# A nanobody against Regulator of CtrA degradation

A proline, the second of two in a row, marks the point where a loop turns into a helix on Regulator of CtrA degradation, from Hyphomicrobiales. The nanobody in this study sat across that ring and a second, alanine-rich helix. All structures and outcomes here are predictions, computed from a model of the interface rather than measured.

Target sequence (possibly one domain of the protein): MASVDMTRQATAPIPFGVHFVASEQFRRLFREGMALIEETATYLEGAGRAEARALRRQAALAYATESMRLTTRLMQMASWLLLHRAVADGEISLCEARSEKSKVRLTNAEPGEVVLTDDALPPRLGELLARAQRLFARIKHLDLVLATGEADVVFVAAQAPLTQVNRLQSVLL

Starting nanobody: QVQLVESGGGLVQAGGSLRLSCAASGFTFDIAVMYWYRQAPGKEREWVAAITTSDGSTEYADSVKGRFTISRDNAKNTVYLQMNSLKPEDTAVYYCYVVNGDRYWGQGTQVTVSA

Predicted starting complex, target first:
């Protein structure tokens, strides 16, 4: 196989994944994701913490549960975004990124989430949850498109997280 | 029990200013987080600003940062929203909000910004 078909290589269209990660569309997605992470961390470290202390016990438990689910979801999204940012920056190949993708868990939101009858989430947390879910759905869709449009791929280790991701991790802990 | 009463809404031309007030009662005001939300026609209610009344620290939505200022007067149990450089996109019903065991909303005050 030393003589990989140069004609096939030279005439093959650029795979969608390579084109997409280099695109302005991906850069906007990345910025949107990181901004949502930062906004969430600021809320949970500030007003959200004070709000949680003011809630009745049942609502405070729901707040803790949902804020942890939100943070976990955002970390999954951040891992995906950082991995593909590394492809865009030329640090790894898309083949390597797809191998790492098997370790980036993009779990679906659990249907039928626990609903406390006399408790409601603070509206700010509810807004962040909804935005995160919409962004996650976009990422899940893109992840599937990238998987179906790719040649075989190779794995890469996760990069050092951004400050926003570190802040989310400290809120969890 | 908890009551929140907004006032100060009205009609203003683009580029103008308004100051909203929210008079609060029925809870310990000086250890609260007070919020402003708004709802434009046909849209979901969205967060605008928050203030922690104990230390005066503030947070703003990106869409209003630099134009709006939230403040409080603990002696009057009142939160204010100074809105400057108003745009037609700021047209909405503005609501005061607090968590005190449960969630509480005011009745809202209409802000209309004409082109």
């Amino acid at each position: 196989m030393a003589s990989v078909d140069m004609t096939r290589q030279a005439t093959a269209p650029i795979p969608f994944g390579v084109h997409f990660v280099a695109s302005e569309q991906f850069r906007r997605l990345f910025r949107e994701g990181m901004a949502l992470i930062e906004e969430t961390a600021t809320y949970l470290e500030g007003a959200g913490r004070a709000e949680a202390r003011a809630l009745r016990r049942q609502a405070a438990l729901a707040y803790a549960t949902e804020s942890m689910r939100l943070t976990t979801r955002l970390m999954q999204m951040a891992s995906w975004l950082l991995l593909h940012r590394a492809v865009a920056d030329g640090e790894i190949s898309l083949c390597e990124a797809r191998s790492e993708k098997s370790k980036v868990r993009l779990t679906n939101a659990e249907p039928g989430e626990v609903v406390l009858t006399d408790d409601a989430l603070p509206p700010r947390l509810g807004e962040l949850l909804a935005r995160a879910q919409r962004l996650f759905a976009r990422i899940k869709h893109l992840d599937l498109v990238l998987a179906t449009g790719e040649a075989d791929v190779v794995f890469v280790a996760a990069q050092a997280p951004l400050t926003q991701v570190n802040r989310l991790q400290s809120v969890l802990l | 029990q908890v009551q929140l009463v907004e006032s100060g809404g009205g009609l203003v031309q683009a580029g103008g200013s308004l100051r909203l007030s929210c008079a609060a009662s029925g809870f310990t005001f000086d250890i609260a987080v007070m919020y402003w939300y708004r709802q434009a026609p046909g849209k979901e209610r969205e967060w605008v600003a928050a203030i922690t009344t104990s230390d005066g620290s503030t947070e703003y939505a990106d869409s209003v940062k630099g134009r709006f200022t939230i403040s409080r007067d603990n002696a009057k149990n009142t939160v204010y929203l100074q809105m400057n450089s108003l745009k037609p996109e700021d047209t909405a019903v503005y609501y005061c909000y607090v968590v005190n065991g449960d969630r509480y909303w005011g009745q809202g005050t209409q802000v209309t910004v004409s082109a």

Residues are numbered sequentially along each chain, with no antibody numbering scheme. In the starting model, the binder's Y37, Y97 and W105 gathered around the proline, target P123. Binder Y35 hydrogen-bonded to target E51, while CDR3 followed the target's A54, L55 and R56. Each trial altered the running best and was compared with it.

## Trial 1: E59D and G101A

Binder E59, in CDR2, only grazed the target's T42 and A47. Binder G101, in CDR3, formed backbone-to-backbone hydrogen bonds with the target's A54 and R56. With the glutamate shortened and a methyl group added to the glycine, the modelled interaction got weaker.

The variant could not be placed reliably on the target. Glycine allows close backbone approaches and unusual angles that alanine may have hindered, but either substitution could have caused the loss.

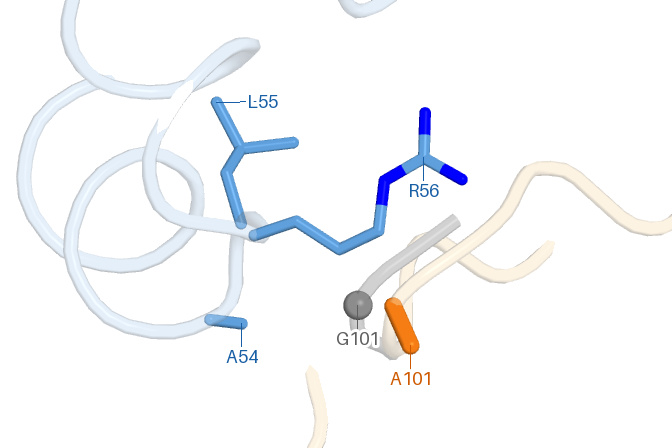
G101A near the target's A54, L55 and R56, with the old side chain in gray, the new one in orange and the target's residues in blue. Throughout, dashed lines are the polar contacts of just the one model drawn; only those that persist from model to model count as bonds in the text.

## Trial 2: G101L

The same CDR3 glycine, whose backbone paired with target A54 and R56, became a leucine. This variant scored below the running best.

Its position on the target was again uncertain, and this time a single substitution was responsible. Both replacements of G101 had accompanied a predicted loss, suggesting that the backbone pairing tolerated a side chain poorly.

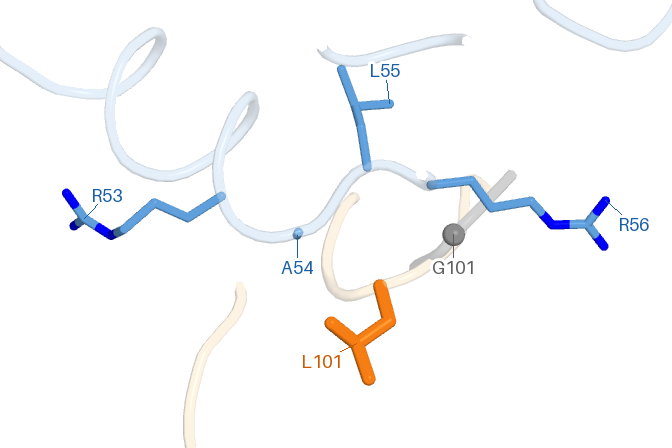
G101L beside the target's R53, A54, L55 and R56, with the variant laid onto the earlier design's pose.

## Trial 3: N100D

Binder N100, next to that glycine, made only slight contact with target A54. Exchanging its amide for a carboxylate left the predicted interaction about the same, and the starting design remained the running best.

The aspartate brushed A54 just as lightly. The side chain probably lay too far toward the edge of the interface for its charge to matter.

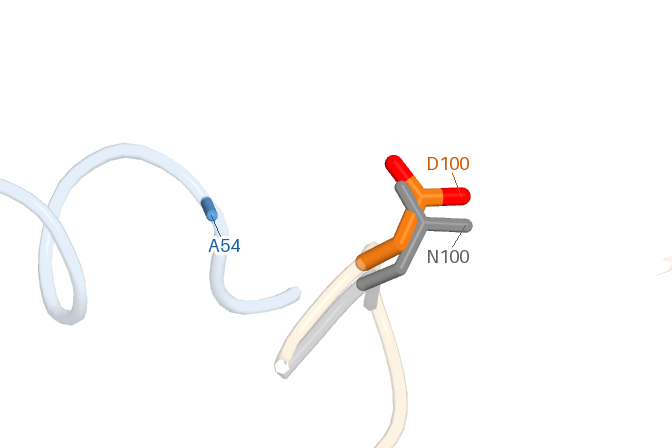
N100D next to the target's A54.

## Trial 4: E59M

Binder E59, in glancing contact with target T42 and A47, was replaced by methionine, which is similarly long but uncharged. The result was a predicted loss.

No dependable binding arrangement emerged, and the glutamate's sparse contacts did not explain why. Its charge may have helped orient the nanobody, although the aspartate in trial 1, changed alongside G101, had not offered a clean test of that idea.

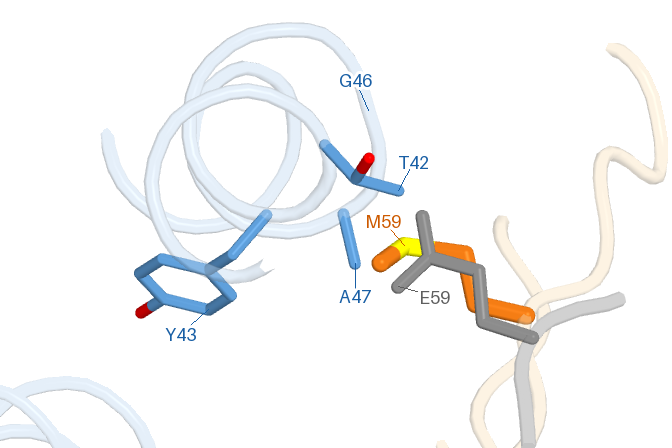
E59M near the target's T42, Y43, G46 and A47.

## Trial 5: V33F and V99W

Two binder valines became aromatic. V33, in CDR1, had rested against target A47, and V99, in CDR3, against target E51, A54 and L55. Together, the substitutions weakened the modelled interaction.

The model did not settle on a position for this variant. Both valines already lay against the target, so a large ring at either site may have held the surfaces apart. Their separate effects were unknown.

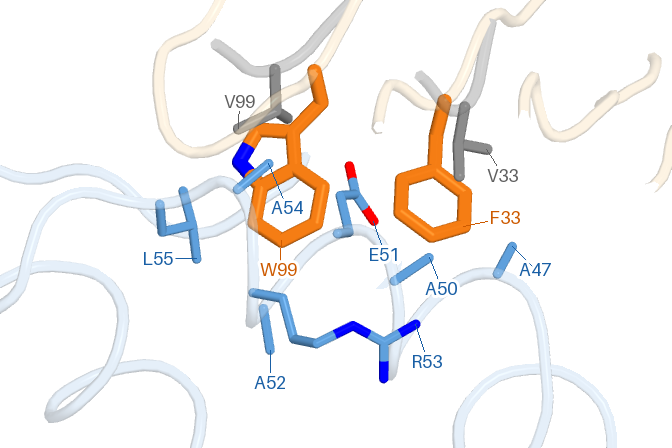
V99W and V33F along the target stretch that includes A47, E51, A54 and L55, with the variant laid onto the earlier design's pose.

## Trial 6: Y35R

Binder Y35, in CDR1, both leaned on target E51 and hydrogen-bonded to it. An arginine in its place scored below the running best.

The complex was too uncertain to show new contacts. Arginine can form a salt bridge with glutamate, but complementary charge was evidently not enough here. Tyrosine's rigid ring likely provided packing and held its hydroxyl in place in a way that a flexible chain could not.

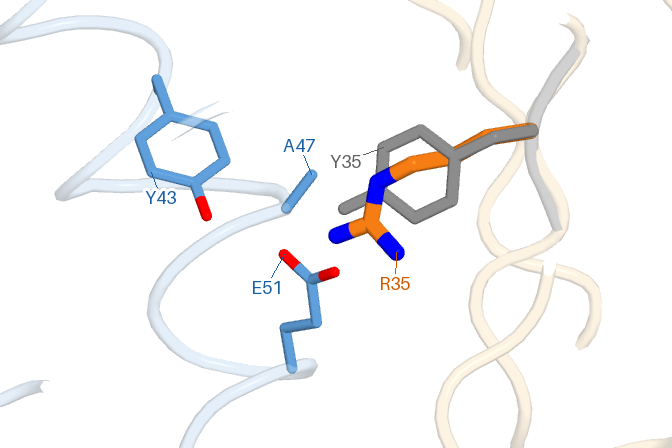
Y35R near the target's Y43, A47 and E51, with the variant laid onto the earlier design's pose.

## Trial 7: R103Q

Binder R103, in CDR3, skimmed the target's A120, L121, P122 and P123. Changing it to glutamine produced a large predicted gain, and the variant became the running best.

Q103 hydrogen-bonded to the backbone of target A120. Loops often leave backbone groups without partners, and a shorter, neutral amide appeared to suit this stretch better than a long, charged side chain. R103Q was carried forward.

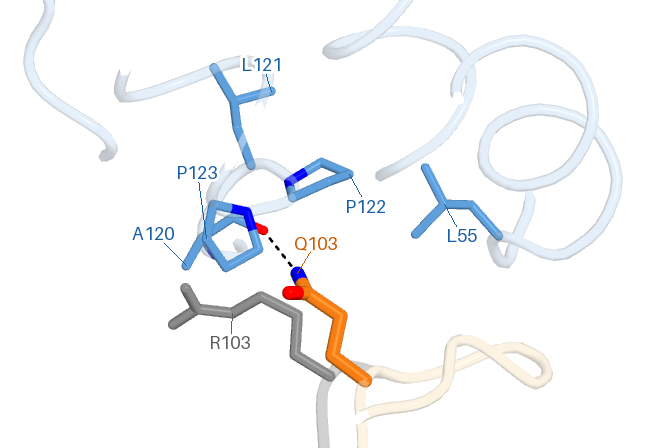
R103Q near the target's L55, A120, L121, P122 and P123.

## Trial 8: Y97E and Q103V

In the binder's CDR3, Y97 lay against target P123, and Q103 bonded to the backbone of target A120. With glutamate and valine at these positions, the modelled interaction got much weaker.

The variant had no trustworthy placement. Glutamate offered charge where an aromatic face had met the proline, and valine's side chain could not form a hydrogen bond. Either change might account for the loss.

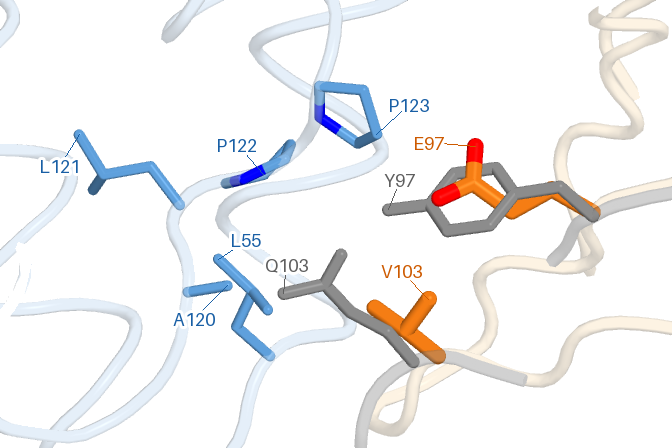
Q103V and Y97E near the target's L55 and A120 through P123, with the variant laid onto the earlier design's pose.

## Trial 9: Y35R and Y97D

Both binder tyrosines were exchanged for charged residues: Y35, which packed and bonded with target E51, and Y97, which covered target P123. The pair scored far below the running best.

Once more, the binding arrangement was unresolved. Y35R alone had brought a predicted loss in the starting design, so the share due to Y97D was unclear. Aspartate would, however, be expected to make a poor partner for a nonpolar proline ring.

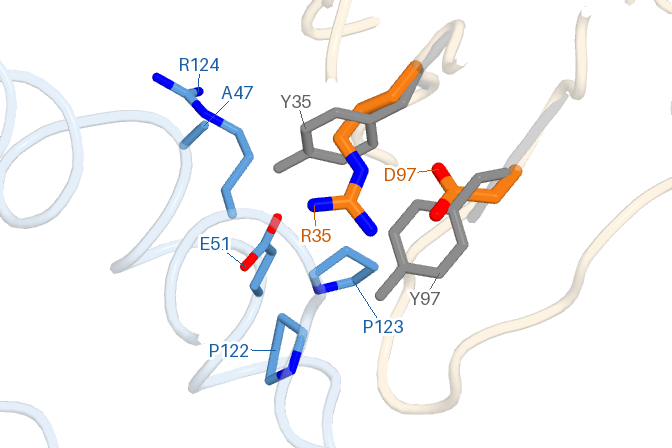
Y35R and Y97D near the target's A47, E51, P122, P123 and R124, with the variant laid onto the earlier design's pose.

## Trial 10: Y97V

Binder Y97, seated against target P123, was reduced to a small hydrophobic residue. A predicted loss followed.

V97 hardly reached P123. Binder V99 shifted its packing from target A54 to P122, and binder W47 picked up a backbone hydrogen bond to target E127, but these did not compensate. Since valine and both acids had appeared only in lower-scoring variants, the position probably needed the reach and flat face of a ring.

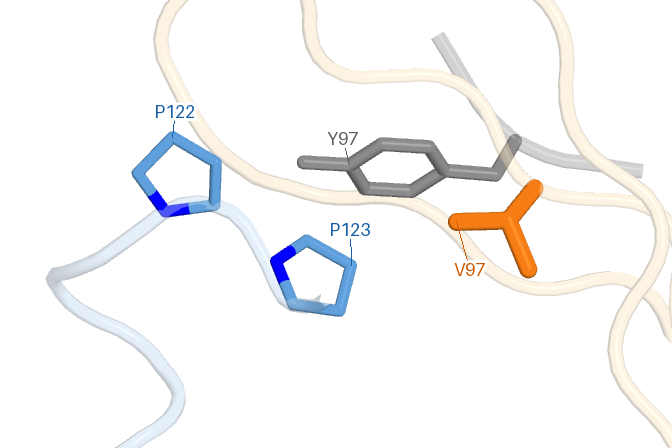
Y97V beside the target's P122 and P123.

## Trial 11: T52I and T53N

Neither of the binder's CDR2 threonines, T52 and T53, had lasting contact with the target. With isoleucine and asparagine in their places, the modelled interaction got much stronger, and both substitutions entered the running best.

I52 lay across the target's G46, A47 and A50, while N53 remained out of steady contact. Binder V33 also gained packing against target A47 and E51, and binder Y35 gained a hydrogen bond to target R124. Glycine and alanine leave a low, nonpolar patch on a helix that isoleucine could plausibly cover. The contacts thus pointed to I52, although this trial did not separate the two substitutions.

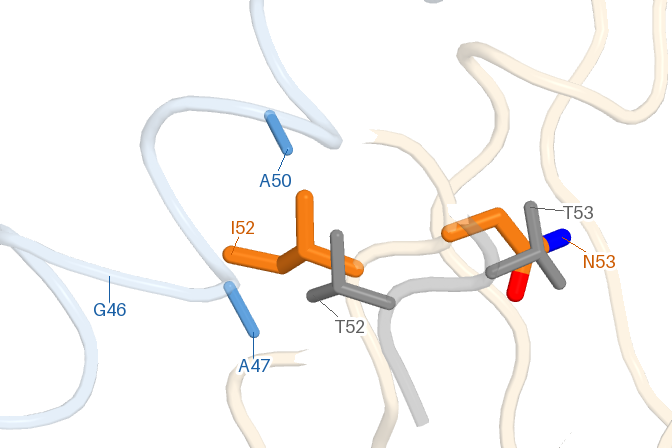
T52I and T53N near the target's G46, A47 and A50.

## Trial 12: D30E and N100A

Binder D30, in CDR1, had no persistent target contact, and binder N100 only brushed target A54. Lengthening the first and trimming the second made no appreciable difference to the prediction, so neither substitution was kept.

E30 stayed clear of the target, and A100 still grazed A54. Together with trial 3, this suggested that the side chain at position 100 contributed little.

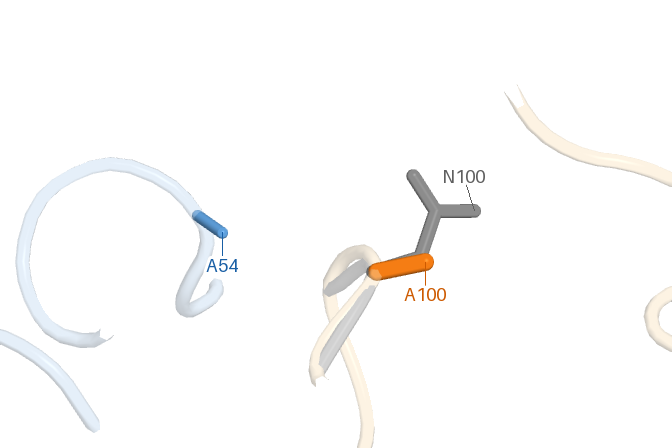
N100A next to the target's A54.

## Trial 13: V99Y and Q103M

In the running best, binder V99 nestled against target A54 and L55, and binder Q103 now hydrogen-bonded to the backbone of target D119 and L121. Replacing them with tyrosine and methionine brought a large predicted loss.

Y99 contacted the target's L55, A120, L121 and P122 and bonded to the A120 backbone, while M103 lay against target A120 and P123. Elsewhere, binder G101 lost its backbone bond to target A54, binder Y35 its bond to target R124, and binder E59 its packing against target A47. The new contacts therefore came at the expense of established ones. The tyrosine may have displaced CDR3, and methionine could not reproduce the amide's bonds, but neither effect was isolated.

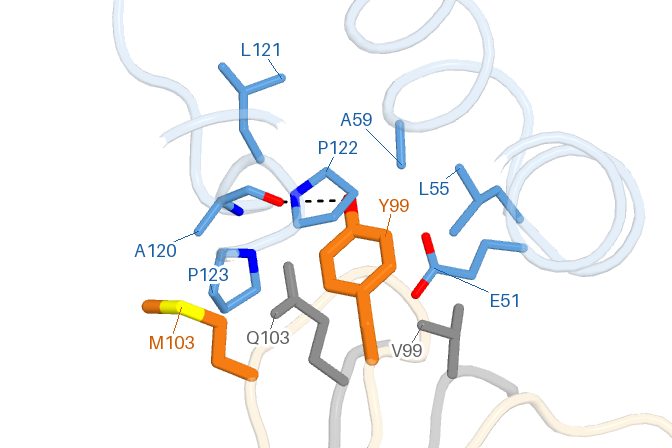
V99Y and Q103M near the target's E51, L55 and A120 through P123.

## Trial 14: D30E

Binder D30, which had no regular partner on the target, was changed to glutamate on its own. The variant scored about level with the running best and was not retained.

E30 found no partner either. The hydrogen bond from binder Y35 to target R124 disappeared, which suggested that this bond was not decisive by itself.

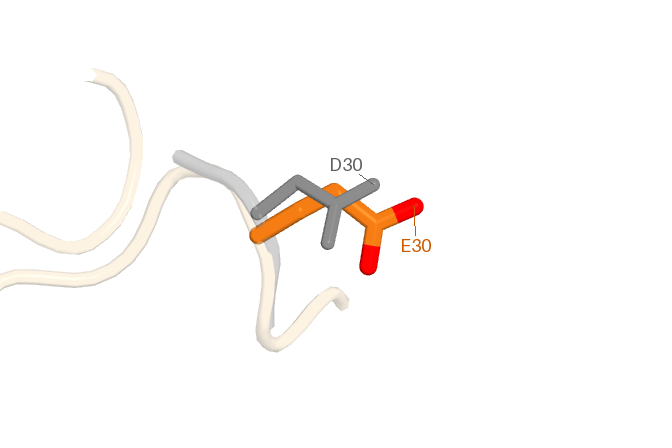
D30E, with no target residue close enough to be drawn.

## Trial 15: I52V

Binder I52, which spanned target G46, A47 and A50, was shortened by one carbon to valine. The modelled interaction became much weaker.

V52 kept only a faint contact with A47. Binder V33 lost its packing against target E51, and binder Y35 lost both its packing and its hydrogen bond with target R124. With N53 still present, this single change supported the importance of I52. Threonine and valine are similar in size, and both were apparently too short to cover the patch.

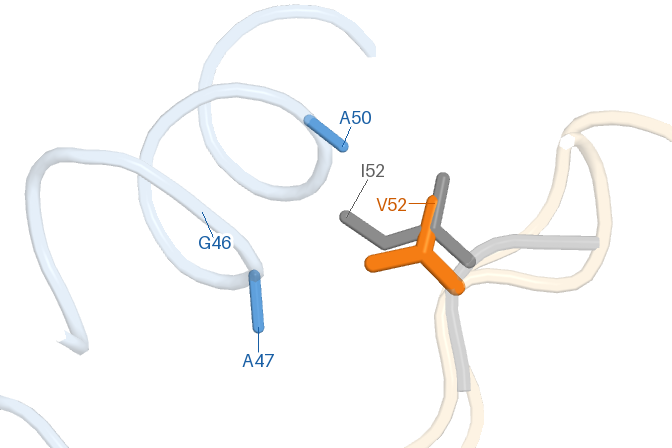
I52V beside the target's G46, A47 and A50.

## Trial 16: I52V and D102E

Binder I52, lying over target G46, A47 and A50, became valine, while binder D102, the CDR3 salt-bridge partner of target R56, became glutamate. This combination scored far below the running best.

E102 preserved the salt bridge, but V52 had no steady contact. Binder V33 again let go of target E51, and binder Y35 left target R124 to pack against A47 and bond to its backbone. I52V alone had caused a large predicted loss, so it was probably the main cause here, and D102E did not rescue it.

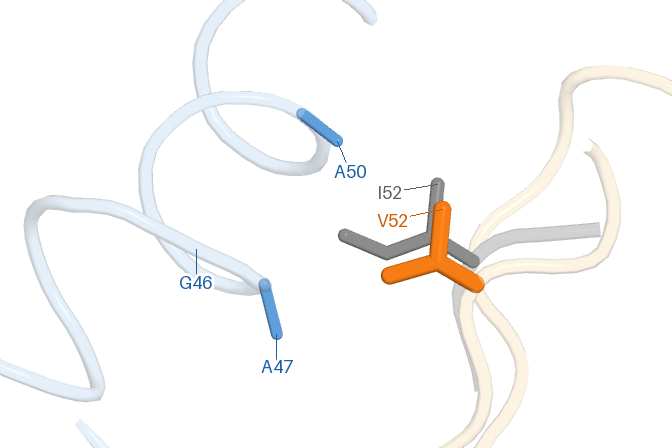
I52V near the target's G46, A47 and A50.

## The best design and what the target favors

The overall best was the design from trial 11, carrying T52I, T53N and R103Q. It scored far above the starting nanobody, and its interface was predicted with confidence.

Final nanobody: QVQLVESGGGLVQAGGSLRLSCAASGFTFDIAVMYWYRQAPGKEREWVAAIINSDGSTEYADSVKGRFTISRDNAKNTVYLQMNSLKPEDTAVYYCYVVNGDQYWGQGTQVTVSA

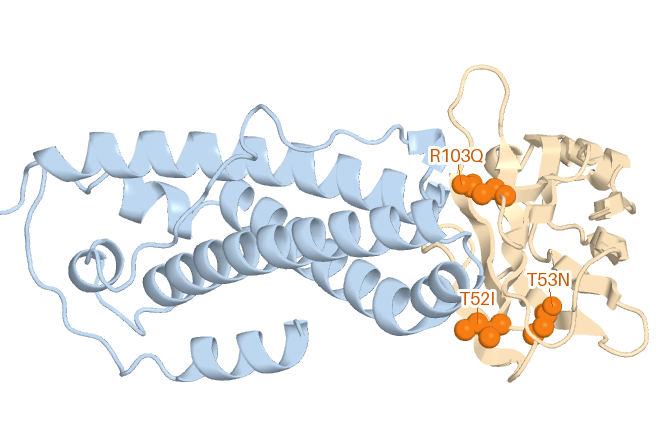
The whole final complex, with the target in pale blue, the binder in pale orange and the side chains that differ from the start as orange spheres.

Along the target's alanine-rich helix, the predictions favored close nonpolar packing: an isoleucine at binder position 52, long enough to cover G46, A47 and A50, with compact valines at 33 and 99. Around target P123 they favored an aromatic ring at binder position 97, accompanied by the framework's Y37 and W105, which were never varied.

The preferred polar contacts were a tyrosine at binder position 35 for target E51, a glycine at 101 for backbone pairing with target A54 and R56, and a glutamine at 103 for the backbone around target D119 to L121. Either acid at binder position 102 reached target R56. Binder E59 was also worth keeping, and in the final model it formed a salt bridge with target R124. Binder positions 30 and 100 were indifferent to the changes tried, while the like charges of binder D62 and target E39 remained close and untested.

The predictions argued against shortening binder I52, giving G101 a side chain, trading Y35 or Y97 for charged or small residues, and making E59 nonpolar. With less certainty, because those substitutions came in pairs, they also disfavored large rings at binder positions 33 and 99 and a hydrophobic residue in place of Q103.